Client: The target is a T6SS immunity protein Tdi1 domain-containing protein from Leptotrichia, possibly just one domain of it. Where does my nanobody sit on it?

Target sequence: MIKGEEILNDFKKEKDIPKEVIEKYRNLVPKEMIEIWENYGLGSFLSGYLRVINPDDYKKLVEETYFRGKDSIPIFITAFADVVTWEKNEFIGIVKYKVLDCDILWQGMDDFFELLGDRDFIDDNFELKMYNKALKLHGEVKYEDCYCFVPIIPVGGKKIENLKKGEAFTHIEVIVYLMGRVE

Starting nanobody: QVQLQESGGGLVQAGGSLRLSCAVSGSLSNLIFMGWYRQAPGKQREFVASIRNDGSTYYRDSVKGRFTISRDNAKNTVYLQMNSLKPEDTAVYYCNALDLPGGTPSPDDLYWGQGTQVTVSS

Consultant: The site spans strands and neighboring helices and loops. Numbering each chain sequentially, without an antibody scheme, the target offers a hydrophobic patch of Phe91, Ile104, Leu105, Trp106 and Phe121, amid many acidic residues.

The binder covers that patch with Phe33, Phe47, Ser50, Tyr58, Leu98 and Pro105. Its Arg52 and Lys64 form salt bridges with target Asp103 and Asp118, respectively. All structures and effects on binding here are a model's presumably reasonable guesses, not measurements.

Client: The first round puts proline in place of Leu98 and alanine in place of Gly103, both in the binder's CDR3. What happens?

Consultant: The variant badly underperforms the start in silico. Leu98 originally rests against target Phe91, and the Gly103 backbone hydrogen-bonds to target Arg68. No reliable pose emerges afterward. Proline may distort the loop, but the two effects can't be separated.

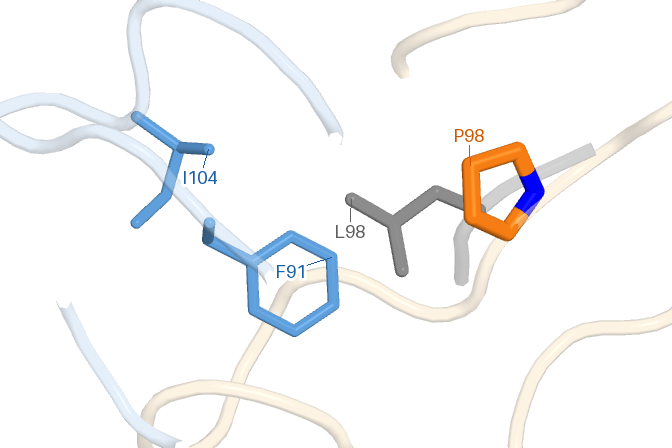
Proline in place of Leu98, overlaid on the earlier pose by target Phe91 and Ile104, with the old side chain gray, the new one orange and target residues blue. The close-ups each come from a single predicted structure, whose polar contacts are dashed; the discussion ignores those that don't recur across predictions.

Client: What about tyrosine in place of Phe33 in CDR1, with tryptophan in place of Ser106 in CDR3?

Consultant: That is predicted to be very damaging, so the start remains the running best. Phe33 lies against target Ile104, Leu105 and Trp106, while Ser106 only grazes target Lys88 and Phe91. The variant can't be placed with confidence, perhaps because a hydroxyl suits the hydrophobic patch poorly or tryptophan lacks room.

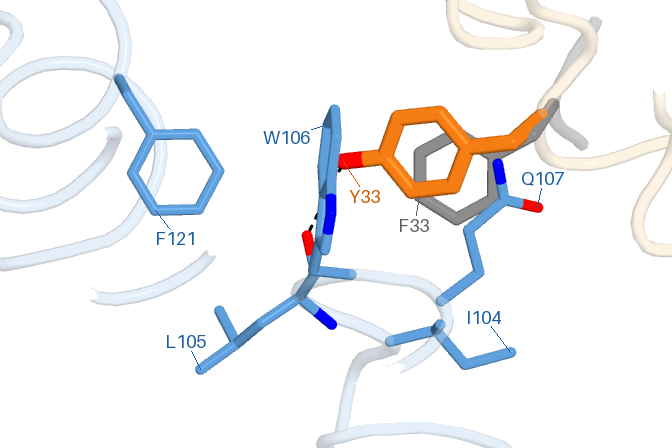
Tyrosine in place of Phe33, with target Ile104, Leu105, Trp106, Gln107 and Phe121.

Client: And arginine in place of Gly103, with glutamate in place of Asp108, both in CDR3?

Consultant: This pair outperforms the start in silico, and both replacements carry forward. Arg103 keeps the backbone hydrogen bond to target Arg68, and adds packing against target Phe67 and a hydrogen bond to the backbone of target Glu183. Binder position 108 makes no lasting contact either way, so arginine's long reach is the likelier explanation, though it isn't isolated.

Meanwhile, binder Phe33 trades target Leu105 and Trp106 for Gln107, and binder Arg52 gains a hydrogen bond to the backbone of that same Leu105.

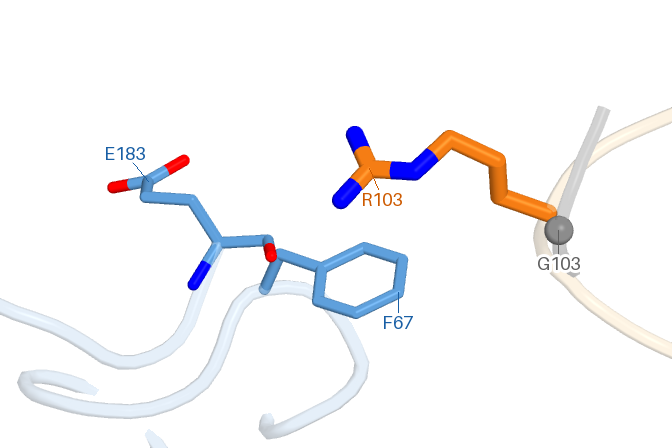
Arginine in place of Gly103, with target Phe67 and Glu183.

Client: How does the binder fare with glutamine in place of Phe33 and tryptophan in place of Arg103?

Consultant: It underperforms the running best by a wide margin in silico. The replacements remove the ring lying on target Gln107 and the arginine reaching target Glu183. Either loss could matter, but there is no trustworthy pose to inspect.

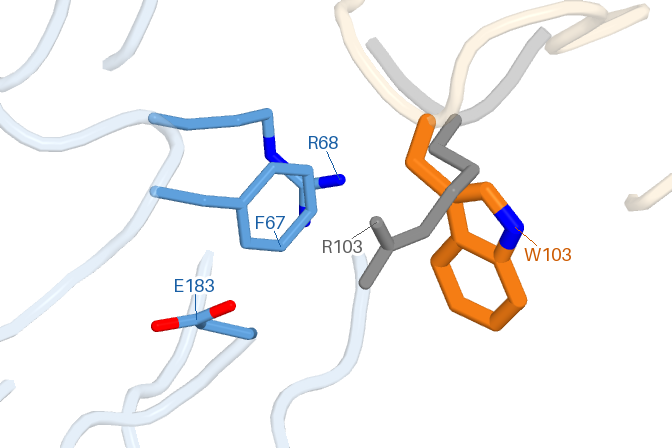
Tryptophan in place of Arg103, with target Phe67, Arg68 and Glu183.

Client: Suppose CDR3 takes tyrosine in place of Arg103 and aspartate in place of Pro105.

Consultant: That is predicted to be damaging. Arg103 engages target Phe67, Arg68 and Glu183, and Pro105 nestles against target Arg68, Phe91 and Ile104. Neither new residue holds a steady contact. Aspartate is plausibly a poor match for proline's largely nonpolar seat.

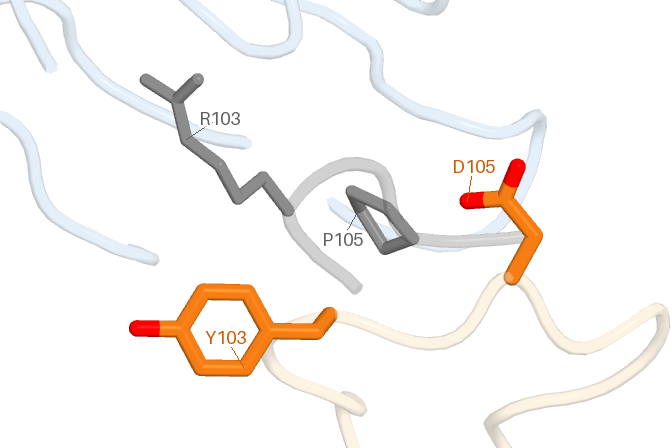
Tyrosine in place of Arg103 and aspartate in place of Pro105, with the old binder overlaid on the new pose.

Client: What comes of valine in place of Tyr58 in CDR2, plus glycine in place of Leu98 in CDR3?

Consultant: The design underperforms severely in silico. Tyr58 packs against target Trp106, Asp120, Phe121 and Asp124 and hydrogen-bonds to Asp124 and Asn125, while binder Leu98 covers target Phe91. The variant has no dependable placement. Valine lacks the ring and hydroxyl, and glycine has no side chain, so lost packing and bonding are likely causes.

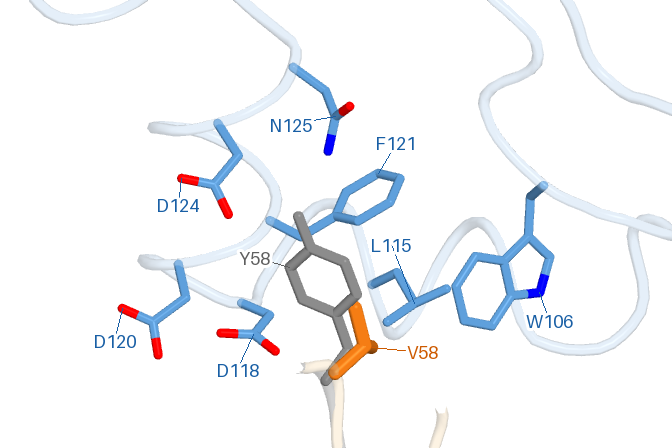
Valine in place of Tyr58, overlaid on the earlier pose near target Trp106, Phe121, Asp124 and Asn125.

Client: This round has aspartate in place of Pro107 and tyrosine in place of Leu110, in CDR3. What is the result?

Consultant: Together they are predicted to be highly damaging. Both original residues touch target Glu90, and Leu110 also meets target Phe91 and Gln107. Without a credible new pose, I can only suggest that aspartate repels the glutamate or tyrosine crowds its neighbors.

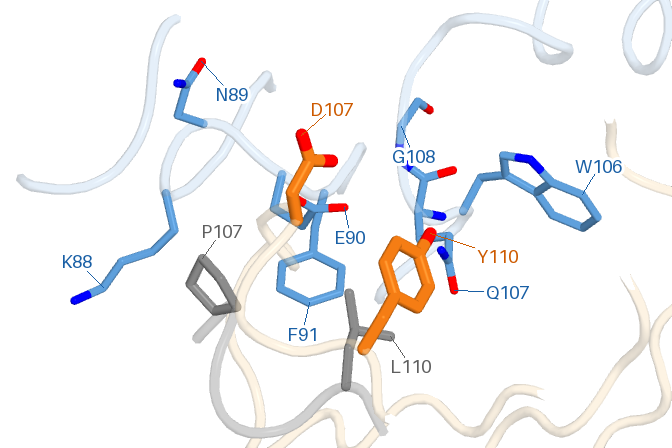
Tyrosine in place of Leu110 and aspartate in place of Pro107, overlaid on the earlier pose near target Glu90, Phe91 and Gln107.

Client: And tryptophan in place of Arg52 in CDR2, with phenylalanine in place of Asp99 in CDR3?

Consultant: In silico, that greatly underperforms the running best. Arg52 hydrogen-bonds to the backbone of target Ile104 and Leu105, whereas binder Asp99 has no stable partner on the target. The variant's position is uncertain, but a rigid tryptophan probably can't reproduce arginine's bonds to that strand.

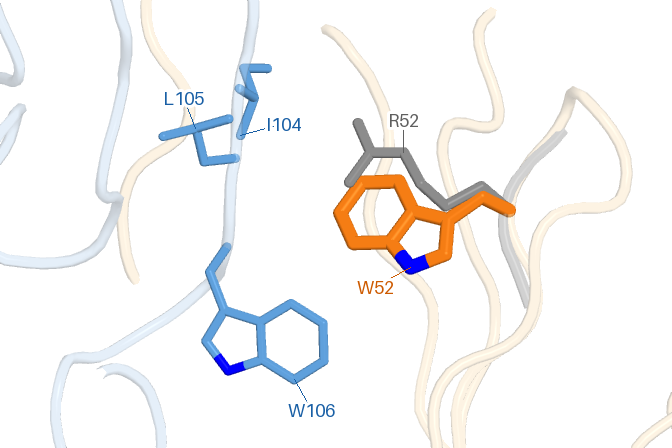
Tryptophan in place of Arg52, overlaid on the earlier pose by target Ile104, Leu105 and Trp106.

Client: What about arginine in place of Tyr59 in CDR2, with serine in place of Arg103?

Consultant: The pair is predicted to be very damaging. Serine retains the contacts with target Phe67 and Arg68 but misses Glu183. Binder Phe33, Pro107 and Leu110 also lose packing. Binder position 59 merely brushes target Asp118 before and after, so any effect there may come through the nanobody's own structure.

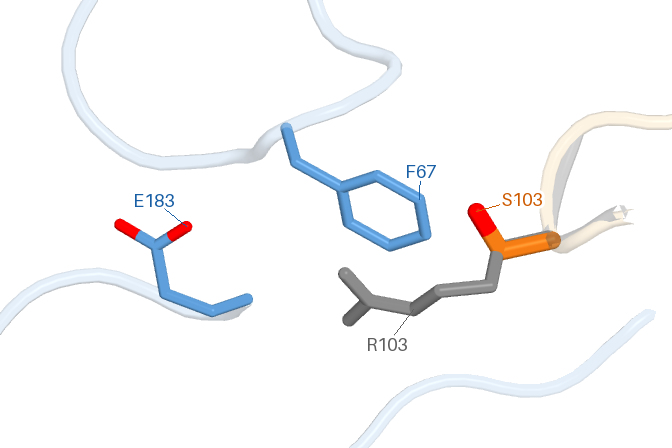
Serine in place of Arg103, with target Phe67 and Glu183.

Client: How about glycine in place of Asp54 in CDR2, and glycine in place of Arg103?

Consultant: This version underperforms in silico. Binder position 54 has no persistent contact in either form. Gly103 keeps only the backbone bond to target Arg68, giving up Phe67 and Glu183, and a new hydrogen bond from binder Ser56 to target Asp124 apparently doesn't compensate. That fits a useful role for arginine's side chain.

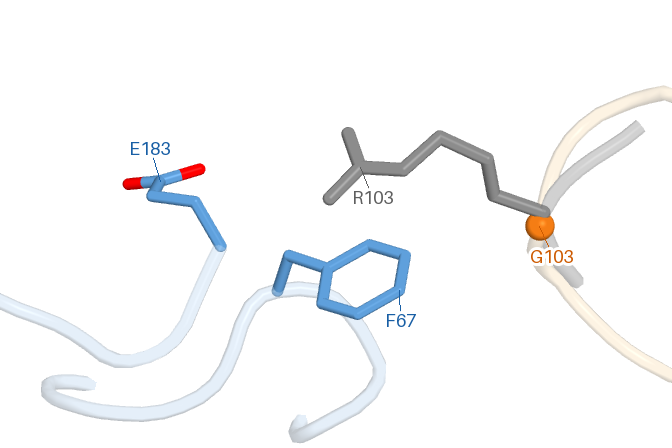
Glycine in place of Arg103, with target Phe67 and Glu183.

Client: What if the binder has serine in place of Phe33 and leucine in place of Arg52?

Consultant: That is predicted to be tolerated, about level with the running best, and it isn't carried forward. The pose changes, however. The old residues contact target Gln107 and the Ile104 and Leu105 backbone. Now Leu52 lies against target Pro151 and Gly156, and Ser33 skims target Pro151 and Val155. A tie in another pose doesn't show that the original interface can spare these residues.

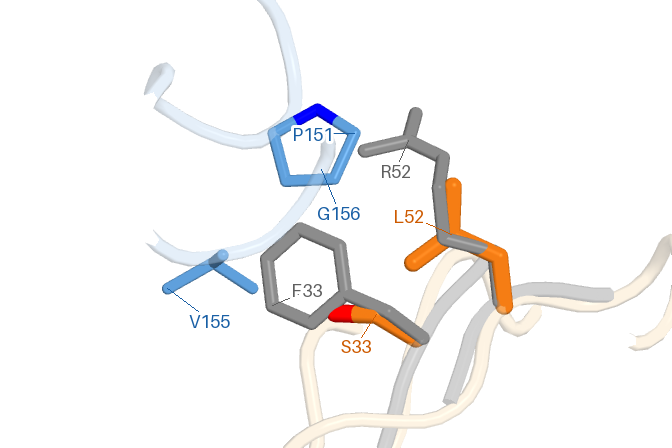
Leucine in place of Arg52 and serine in place of Phe33, with the old binder overlaid on the new pose by target Pro151, Val155 and Gly156.

Client: And leucine in place of Tyr59, with glutamate in place of Arg103?

Consultant: The binder underperforms heavily in silico. Leu59, like the tyrosine, hardly meets target Asp118. Glu103 keeps target Phe67 and Arg68 but loses the Glu183 bond, as expected of a side chain that can't donate hydrogen bonds. Binder Asp61 also comes near target Asp118, a possible repulsion. Both this variant and the Ser103 one lose Tyr59, which may share the blame.

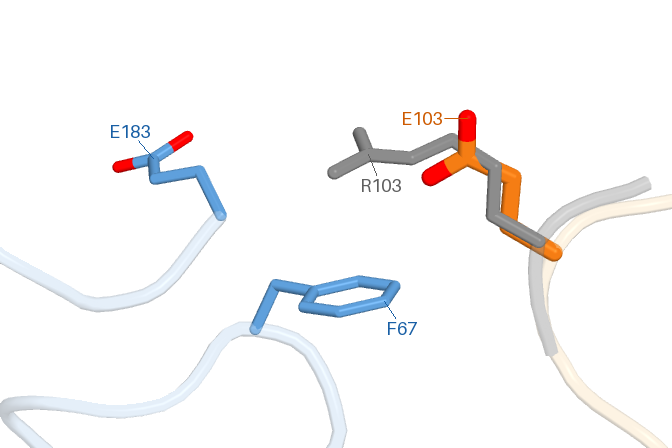
Glutamate in place of Arg103, with target Phe67 and Glu183.

Client: Next is isoleucine in place of Leu28 in CDR1, with threonine in place of Gly102 in CDR3. How does it do?

Consultant: It is predicted to be advantageous and becomes the running best, with both replacements kept. The contacts don't explain why. Neither position steadily touches the target before or after, and binder Arg52 and Tyr58 even lose contact with target Leu105 and Trp106, respectively. Beta-branched side chains might restrain the loops, but that is conjecture.

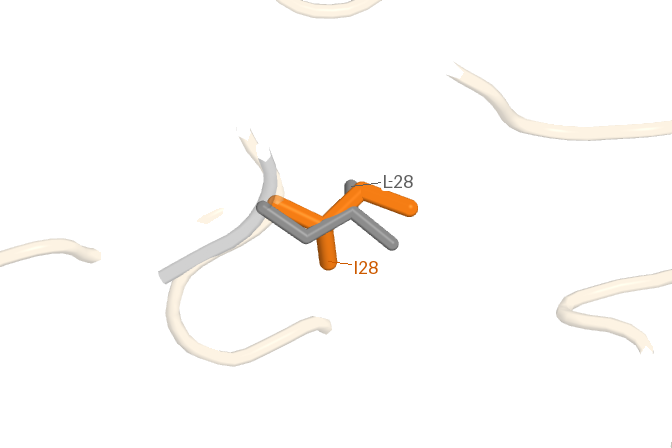
Isoleucine in place of Leu28, with no target residue near enough to draw.

Client: What does CDR3 make of threonine in place of Pro107 and valine in place of Leu110?

Consultant: The result underperforms the new running best in silico. Thr107 still meets target Glu90, while Val110 keeps target Gln107 and exchanges Glu90 for Phe91. Elsewhere, binder Tyr58 loses its hydrogen bond to target Asn125. A looser loop or shorter side chain may shift the fit.

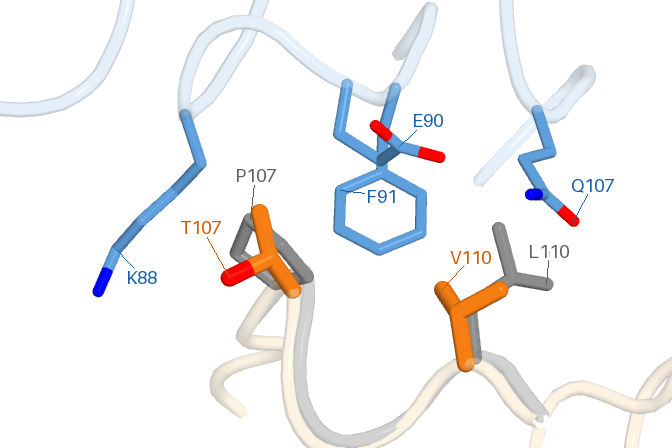
Valine in place of Leu110 and threonine in place of Pro107, with target Lys88, Glu90, Phe91 and Gln107.

Client: And a binder with tyrosine in place of Arg52 and phenylalanine in place of Pro105?

Consultant: Those replacements are predicted to be severely damaging. In the running best, Arg52 pairs with target Asp103 and bonds to the Ile104 backbone, and Pro105 fits against target Arg68, Phe91 and Ile104. No convincing pose remains. Tyrosine can't form the salt bridge, and phenylalanine may be too large for proline's space.

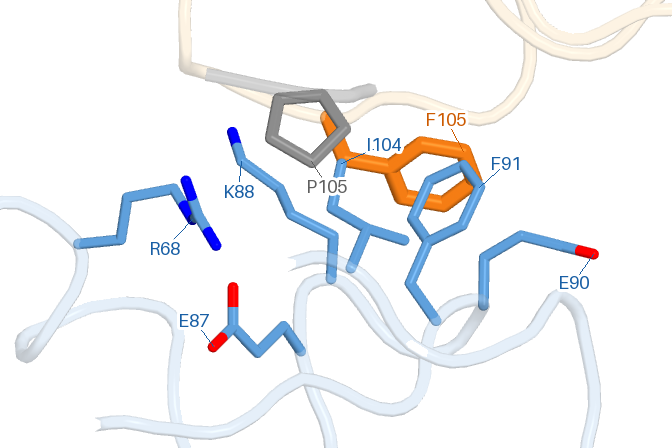
Phenylalanine in place of Pro105, overlaid on the earlier pose near target Arg68, Phe91 and Ile104.

Client: What about tyrosine in place of Phe33, with phenylalanine in place of Leu98?

Consultant: That binder underperforms by a large margin in silico. Phe98 keeps leucine's contacts with target Phe91 and Ile104, but Tyr33 only grazes target Gln107, where phenylalanine packs. Binder Ser50 loses target Trp106, although binder Arg52 gains a hydrogen bond to target Asn125. The added bulk may unsettle the interface.

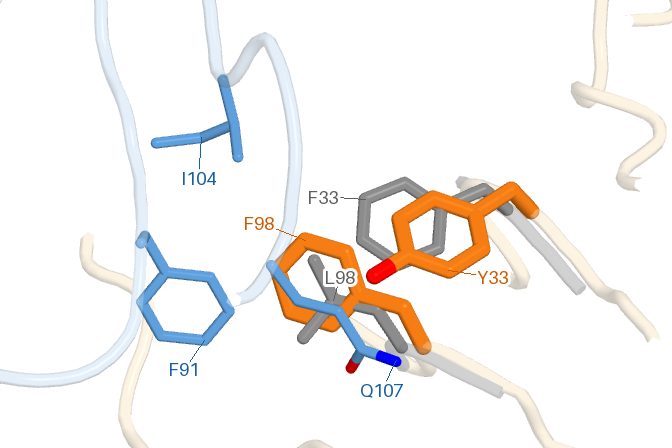
Phenylalanine in place of Leu98 and tyrosine in place of Phe33, with target Phe91, Ile104 and Gln107.

Client: Which design is best overall?

Consultant: The one carrying Ile28, Thr102, Arg103 and Glu108. It far outperforms the start in silico, with a confidently predicted interface.

Final nanobody: QVQLQESGGGLVQAGGSLRLSCAVSGSISNLIFMGWYRQAPGKQREFVASIRNDGSTYYRDSVKGRFTISRDNAKNTVYLQMNSLKPEDTAVYYCNALDLPTRTPSPEDLYWGQGTQVTVSS

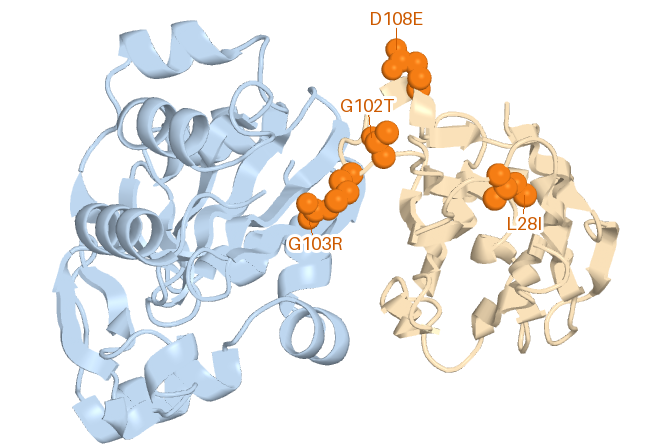
The whole final complex, with the target pale blue, the binder pale orange and side chains that differ from the start as orange spheres.

Client: So what does this target want from a binder?

Consultant: The predictions favor compact nonpolar side chains, binder Leu98 and Pro105, over target Phe91 and Ile104, with binder Pro107 and Leu110 beside target Glu90. They favor keeping the binder's aromatics: Phe33 on target Gln107, and Tyr58 packing against target Phe121 while bonding to Asp124 and Asn125. The framework contacts of Tyr37, Phe47 and Lys64 persist, though no round varies them.

Long, positive hydrogen-bond donors are favored at binder positions 52 and 103, where arginines reach target Asp103 and the backbones of target Ile104 and Glu183. The binder's Ile28 and Thr102 are favored as a pair, for unclear reasons.

Because every replacement comes with a partner, the warnings are inferences. The predictions argue against acidic residues at binder positions 103, 105 and 107, bulky rings at 52, 98, 103, 105 and 110, tyrosine at 33, and treating Tyr59 as expendable because it makes so little contact.